Q: The target is a bacterial DUF488 domain-containing protein.

Target sequence: MTTELFTIGYARATQDALTGVLVDTGVKLLADIRALPLSRRPGFSKTSLATATQNAGMTYRHFKHLGTPREGRDAARRGDLGTLRHIYEGQLELPEALAQMAELQALAQEGRTCLLCYCEETAKCHRALLIEAAFEDWLIRDLHAGPTIP

Starting minibinder: SSNETPEEREHRKRKSRRLAMILMIMLLNRLEGSGDEEALDFLRDALDAASKKEEEGLIGEWIEKSEKFRDKYRDLDPKAAEIFQSLIKALKA

Folding the sequences together gives this model.
Amino acid sequence: MTTELFTIGYARATQDALTGVLVDTGVKLLADIRALPLSRRPGFSKTSLATATQNAGMTYRHFKHLGTPREGRDAARRGDLGTLRHIYEGQLELPEALAQMAELQALAQEGRTCLLCYCEETAKCHRALLIEAAFEDWLIRDLHAGPTIP
Amino acid sequence: SSNETPEEREHRKRKSRRLAMILMIMLLNRLEGSGDEEALDFLRDALDAASKKEEEGLIGEWIEKSEKFRDKYRDLDPKAAEIFQSLIKALKA
Repeated sequence: MTTELFTIGYARATQDALTGVLVDTGVKLLADIRALPLSRRPGFSKTSLATATQNAGMTYRHFKHLGTPREGRDAARRGDLGTLRHIYEGQLELPEALAQMAELQALAQEGRTCLLCYCEETAKCHRALLIEAAFEDWLIRDLHAGPTIP
Repeated sequence: SSNETPEEREHRKRKSRRLAMILMIMLLNRLEGSGDEEALDFLRDALDAASKKEEEGLIGEWIEKSEKFRDKYRDLDPKAAEIFQSLIKALKA
């Protein structure tokens, strides 16, 4: 039994390009795993992204407790992946995070689900740690909506 | 494994406990309203013990009960049976 999970980062994307990739892929649920769903990039704050996602025929859900606390975000920005892992694994032990992981797993088994966060590269992002924690053995499909990086 | 460092053993235990708890929550959510109070009571008790890190000595019983419910649901709710099977695997890890 193989289950698929999609991921996408918006660091290099426009809202239209990102939603276009999701629609072309057949995504049914955009799972926003940012602790703070705010962005200076046009179209990526929570309300704007949710509206665009829903207008494109998809469901948008914000999983706040699957986001990284501030200290983890700071570690990620400086490339300190060890500190990021330590902090984020602690976040995932909270009851609220456990409940959201269970909900997300169930939703992802019912329809094509894509994790949303900022970083272009999954390996430098808390989404890789979430995948390791709750989606081990799933087939992971990294989507990209920005310019091709050589 | 007998070749694990203490740190590796604690990491594996932490990972296995987390996965088991996720699977228990998935089953509770799926079986809510089913009327199967025996399964719901098992899952609630196991989840409570795991959340308190009090699983020592209980894993064998949890595996046996999970096998019972996996078999019970095989035809009634194959997805629930699959989740019970995943729980069995996590408990054995």

A: All structures and binding effects here are predictions from modelled interfaces, not measurements.

Q: What does I22R/I25V do to the binder in the first round?

A: It ranks far worse. Binder I22 originally rests against target M101, A102 and A134, and I25 against L98 and A102; the variant has no reliable pose. A charge on this nonpolar patch is a plausible cause, though the shorter valine may contribute.

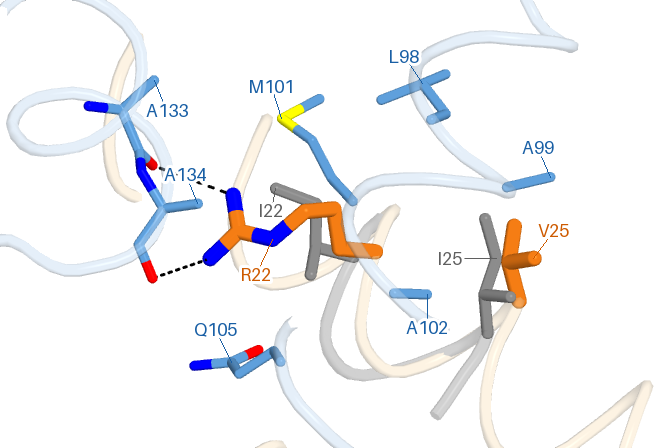
I22R/I25V near target L98, M101, A102 and A134, with old side chains gray, new ones orange and target residues blue. Throughout, dashed lines are the polar contacts of just the one model drawn; only those that persist from model to model count as bonds in the text.

Q: And M21R/I25E?

A: This also falls far behind the start in the prediction, and its placement is uncertain. Both original side chains cover target L98, which probably makes a poor neighbor for charged replacements.

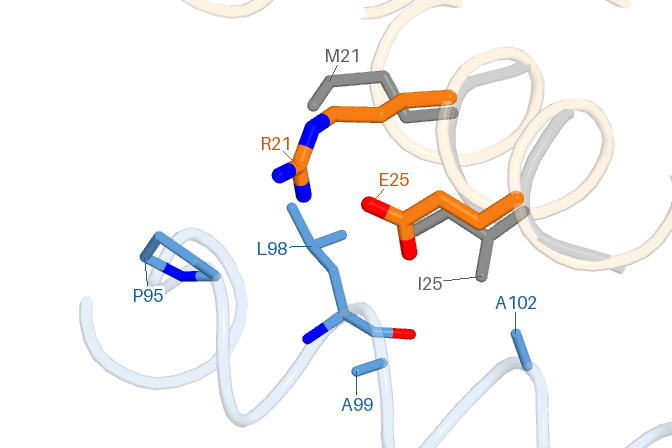
M21R/I25E laid onto the earlier pose, near target L98 and A102.

Q: What about R9E/R74K?

A: It ranks about the same, so the starting design stays. Neither position has a steady target contact before or after.

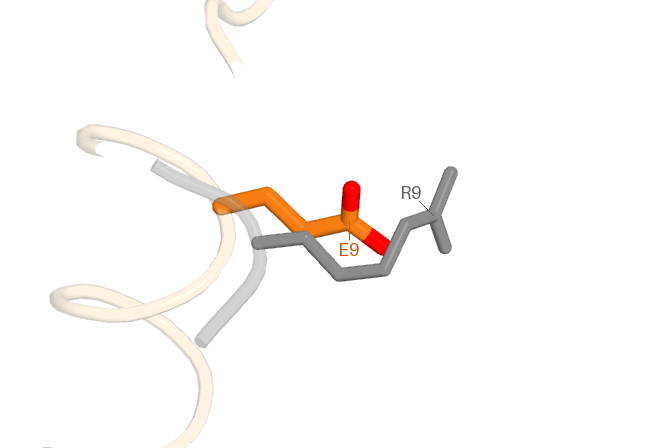
R9E, with no target residue close enough to draw.

Q: How does M21G/I25E fare?

A: It is far inferior by the score, with no dependable pose. Glycine removes the side chain lying on target L98 and may loosen the binder's first helix, while glutamate again replaces a nonpolar contact with a charge.

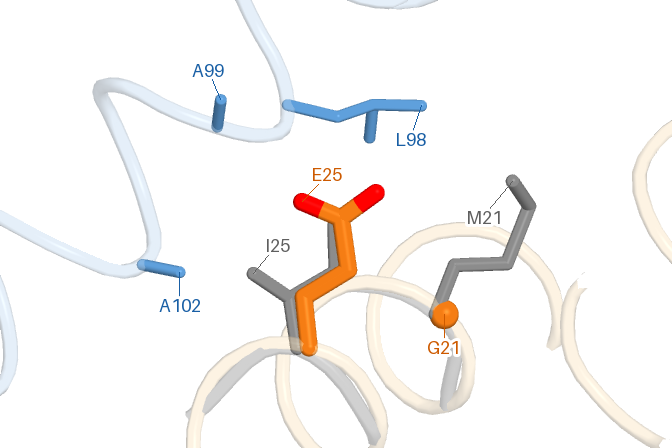
M21G/I25E overlaid on the earlier pose, beside target L98, A99 and A102.

Q: What happens with R18D/E82R?

A: The pair is predicted to impair binding greatly. Binder R18 lies against target M101 and A133, whereas E82, on the binder's fourth helix, only grazes target M1. The variant cannot be placed reliably, perhaps because aspartate lacks arginine's reach and brings negative charge near target E93.

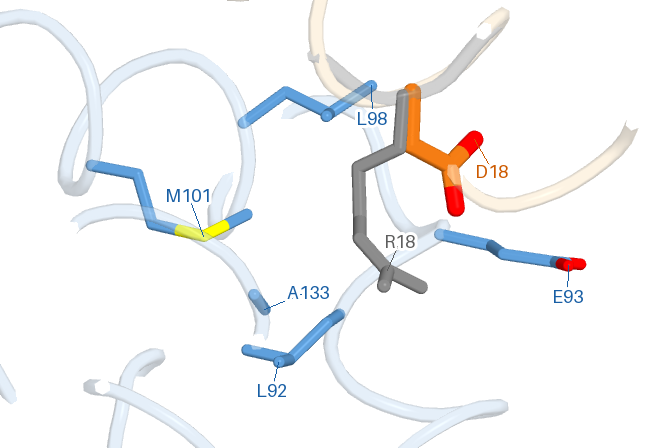
R18D on the earlier pose, near target E93, M101 and A133.

Q: And K15Y/R18P?

A: It ranks far worse, without a convincing pose. Tyrosine cannot keep binder K15's salt bridge to target E136, and proline probably distorts the first helix where it meets target M101 and A133. Either could be responsible.

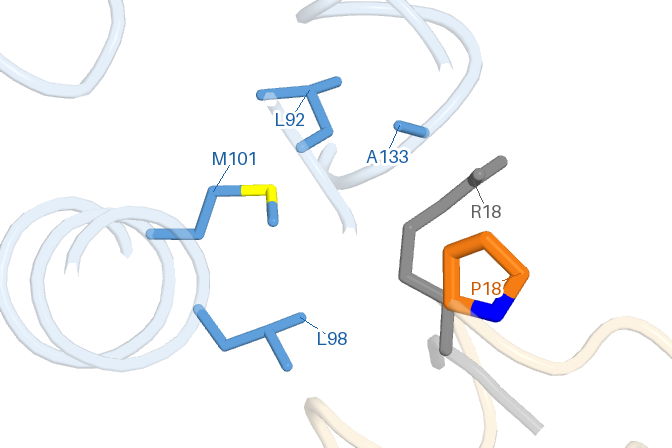
R18P beside target L92, L98, M101 and A133.

Q: What does M26Q/G60D do?

A: It comes out about level and is not kept. Binder Q26 retains methionine's packing against target A102 and A106 and now hydrogen-bonds to Q105, so this spot seems to tolerate a neutral polar group. Binder position 60 has no steady contact either way.

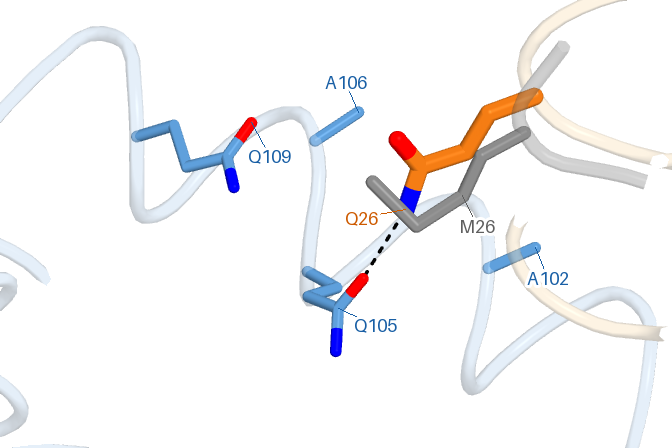
M26Q with target A102, Q105 and A106.

Q: How about H11Y/A49K?

A: This comes out ahead in the prediction and becomes the best design so far. On the first helix, H11 only brushes target E89, while Y11 hydrogen-bonds to target E132; binder I25 also gains packing against target A99. Position 49, on the second helix, makes no steady contact, so tyrosine's longer reach is the likelier explanation, though it is not isolated.

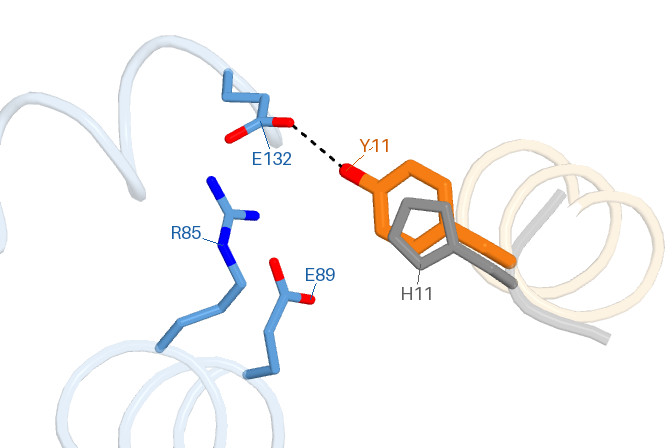
H11Y near target R85, E89 and E132.

Q: Building on that, what does R18I/I25F give?

A: A design that ranks far worse and has no trustworthy pose. Isoleucine may not reach target M101 and A133 as arginine does, and phenylalanine may be too bulky for binder I25's place against target L98, A99 and A102.

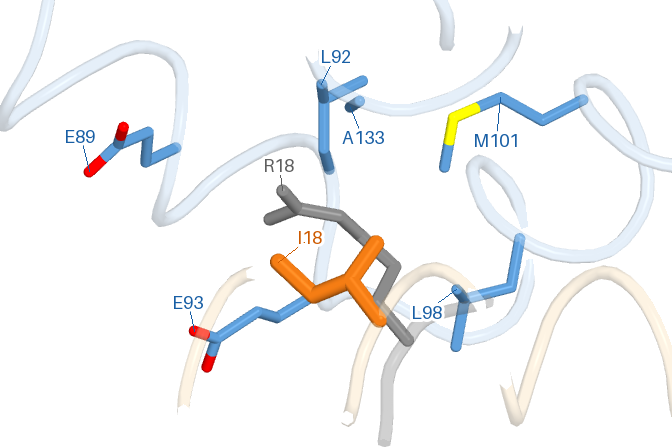
R18I among target L92, L98, M101 and A133.

Q: And Y11H/I25M?

A: It is inferior by the score. Restoring histidine loses the hydrogen bond to target E132, and binder M25 keeps target A102 but loses L98 and A99. Binder I22 picks up target A134, apparently too little to compensate.

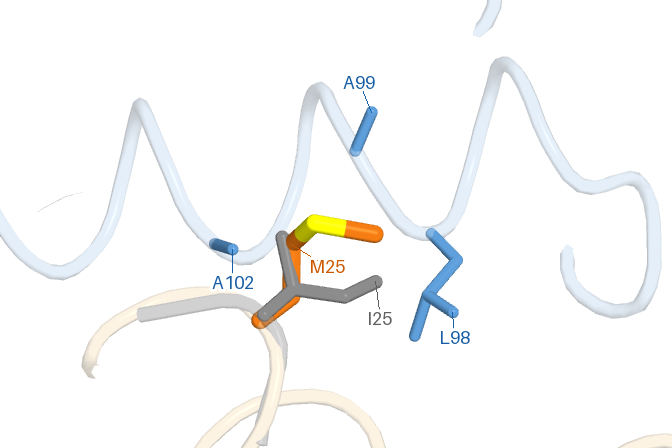
I25M facing target L98, A99 and A102.

Q: What comes of R18M/K53Q?

A: The ranking is essentially unchanged, and the pair is dropped. Binder M18 leans on target L92 and E93 instead of M101 and A133. Binder Y11 gains packing and a hydrogen bond with target E89, perhaps offsetting K15's lost bridge to target E136 and I25's lost contact with target A99. Loop position 53 has no steady contact in either form.

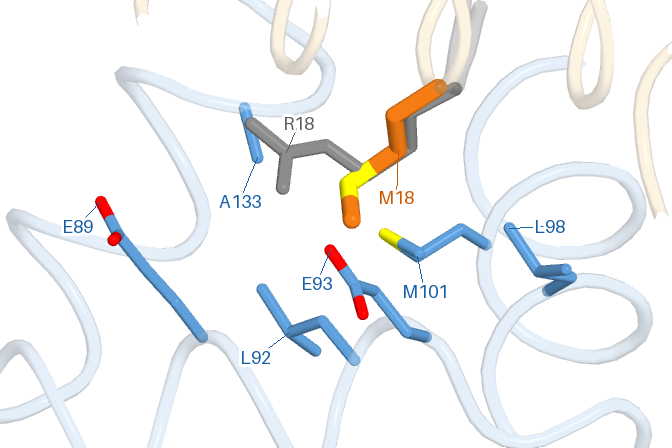
R18M with target L92, E93, M101 and A133.

Q: How does R18V/M21W compare?

A: It lands far behind in the prediction, with no clear placement. Valine is short and poorly suited to helices, so it may fail to replace arginine against target M101 and A133, while tryptophan could crowd target L98.

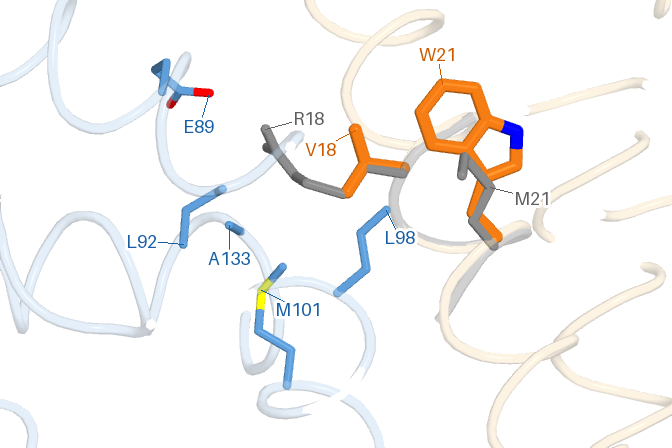
R18V/M21W laid onto the earlier pose, near target L98, M101 and A133.

Q: What about R14H/M21Q?

A: The pair is predicted to improve binding and is carried forward with H11Y/A49K. On the first helix, R14's salt bridge to target E89 gives way to a hydrogen bond from H14, which also rests on target E93. Binder Q21 only skims target L98, where methionine packed. Binder Y11 adds hydrogen bonds to target R85 and E89 and packs against the latter. The smaller histidine may make room for tyrosine, but neither mutation can be credited alone.

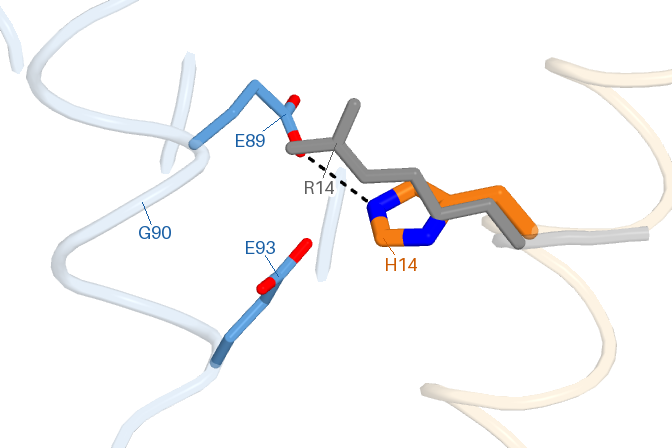
R14H beside target E89, G90 and E93.

Q: And K15L/K89H on that design?

A: It ranks far worse, leaving the pose unresolved. In the best design so far, binder K15 packs against and salt-bridges target E132, and K89, on the fourth helix, pairs with target D137. Losing positive charge beside these acids is the likely cost.

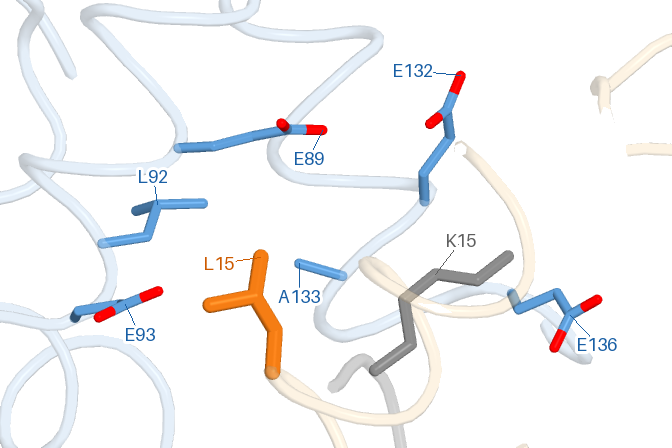
K15L near target E132, A133 and E136.

Q: What does K79I/K89M do?

A: It too is far inferior by the score and cannot be positioned reliably. Binder K79 has only a glancing contact with target Q109, whereas K89 bridges to target D137. That makes K89 the stronger suspect, although it is never changed alone.

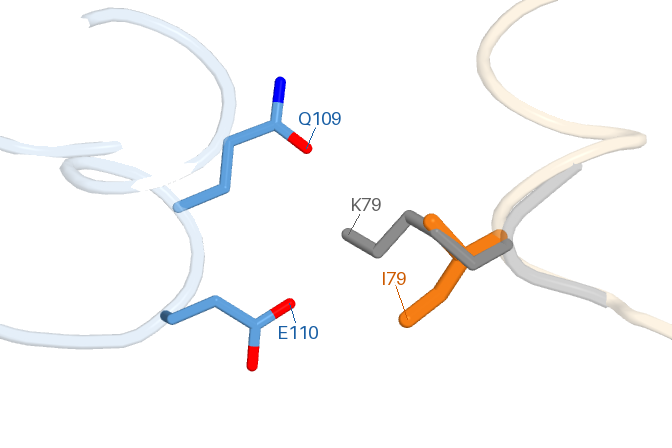
K79I overlaid on the earlier pose, by target Q109 and E110.

Q: How does K15R/R18F turn out?

A: Predicted binding is greatly impaired, and no credible pose emerges. Binder R18 by now bridges to target E89 and lies along L92, L98, M101 and A133, a dual role that a rigid, uncharged ring probably cannot fill. K15R keeps its charge but may fit target E132 differently.

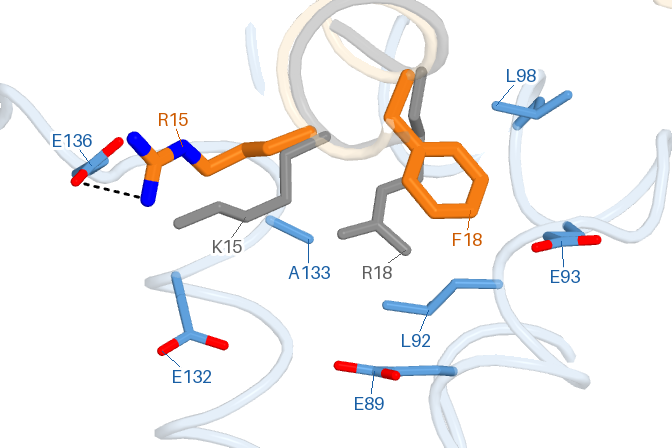
K15R/R18F among target E89, L92, E132 and A133.

Q: And L23Y/D41N?

A: It ranks better and is kept. On the first helix, L23 hardly reaches target Q105, while Y23 hydrogen-bonds to it; binder Y11 loses its packing against target E89. Position 41, on the second helix, has no steady contact before or after, so the new hydrogen bond is the more plausible cause.

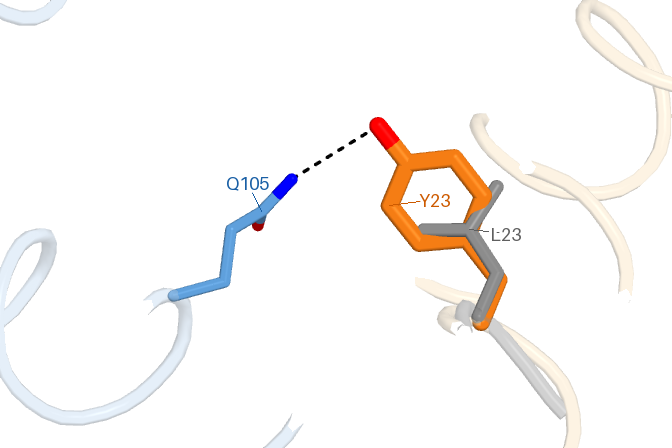
L23Y next to target Q105.

Q: Which design is best overall?

A: The one carrying H11Y/R14H/M21Q/L23Y/D41N/A49K, which ranks far better than the start and has a confidently predicted interface.

Final sequence: SSNETPEEREYRKHKSRRLAQIYMIMLLNRLEGSGDEEALNFLRDALDKASKKEEEGLIGEWIEKSEKFRDKYRDLDPKAAEIFQSLIKALKA

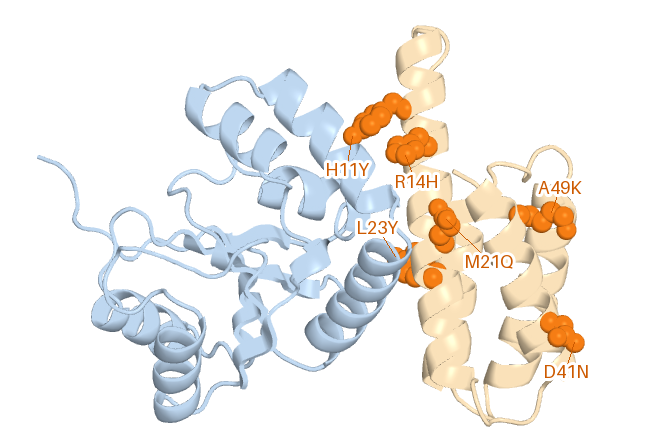
The final complex, with the target pale blue, the binder pale orange and side chains changed from the start as orange spheres.

Q: What does this target want from a binder?

A: The predictions favor a helix with a nonpolar core of contacts: binder I22, I25 and M26 cover target L98, A99, M101, A102, A106 and A134. Glutamine is tolerated at binder positions 21 and 26.

Around that core, they favor hydrogen bonds from binder Y11 to target R85, E89 and E132, from H14 to target E89, and from Y23 to target Q105. They also favor positive charges facing the target's acids: binder K15 for E132 and E136, K89 for D137, and R18 for E89. Position 18 seems to need a long, flexible side chain that can pack, since only the methionine variant holds level with arginine.

Because mutations come in pairs, the cautions are inferences. The predictions disfavor charge at binder positions 21, 22 and 25, large rings at 21 and 25, short or rigid residues at 18, and loss of the lysines at 15 and 89.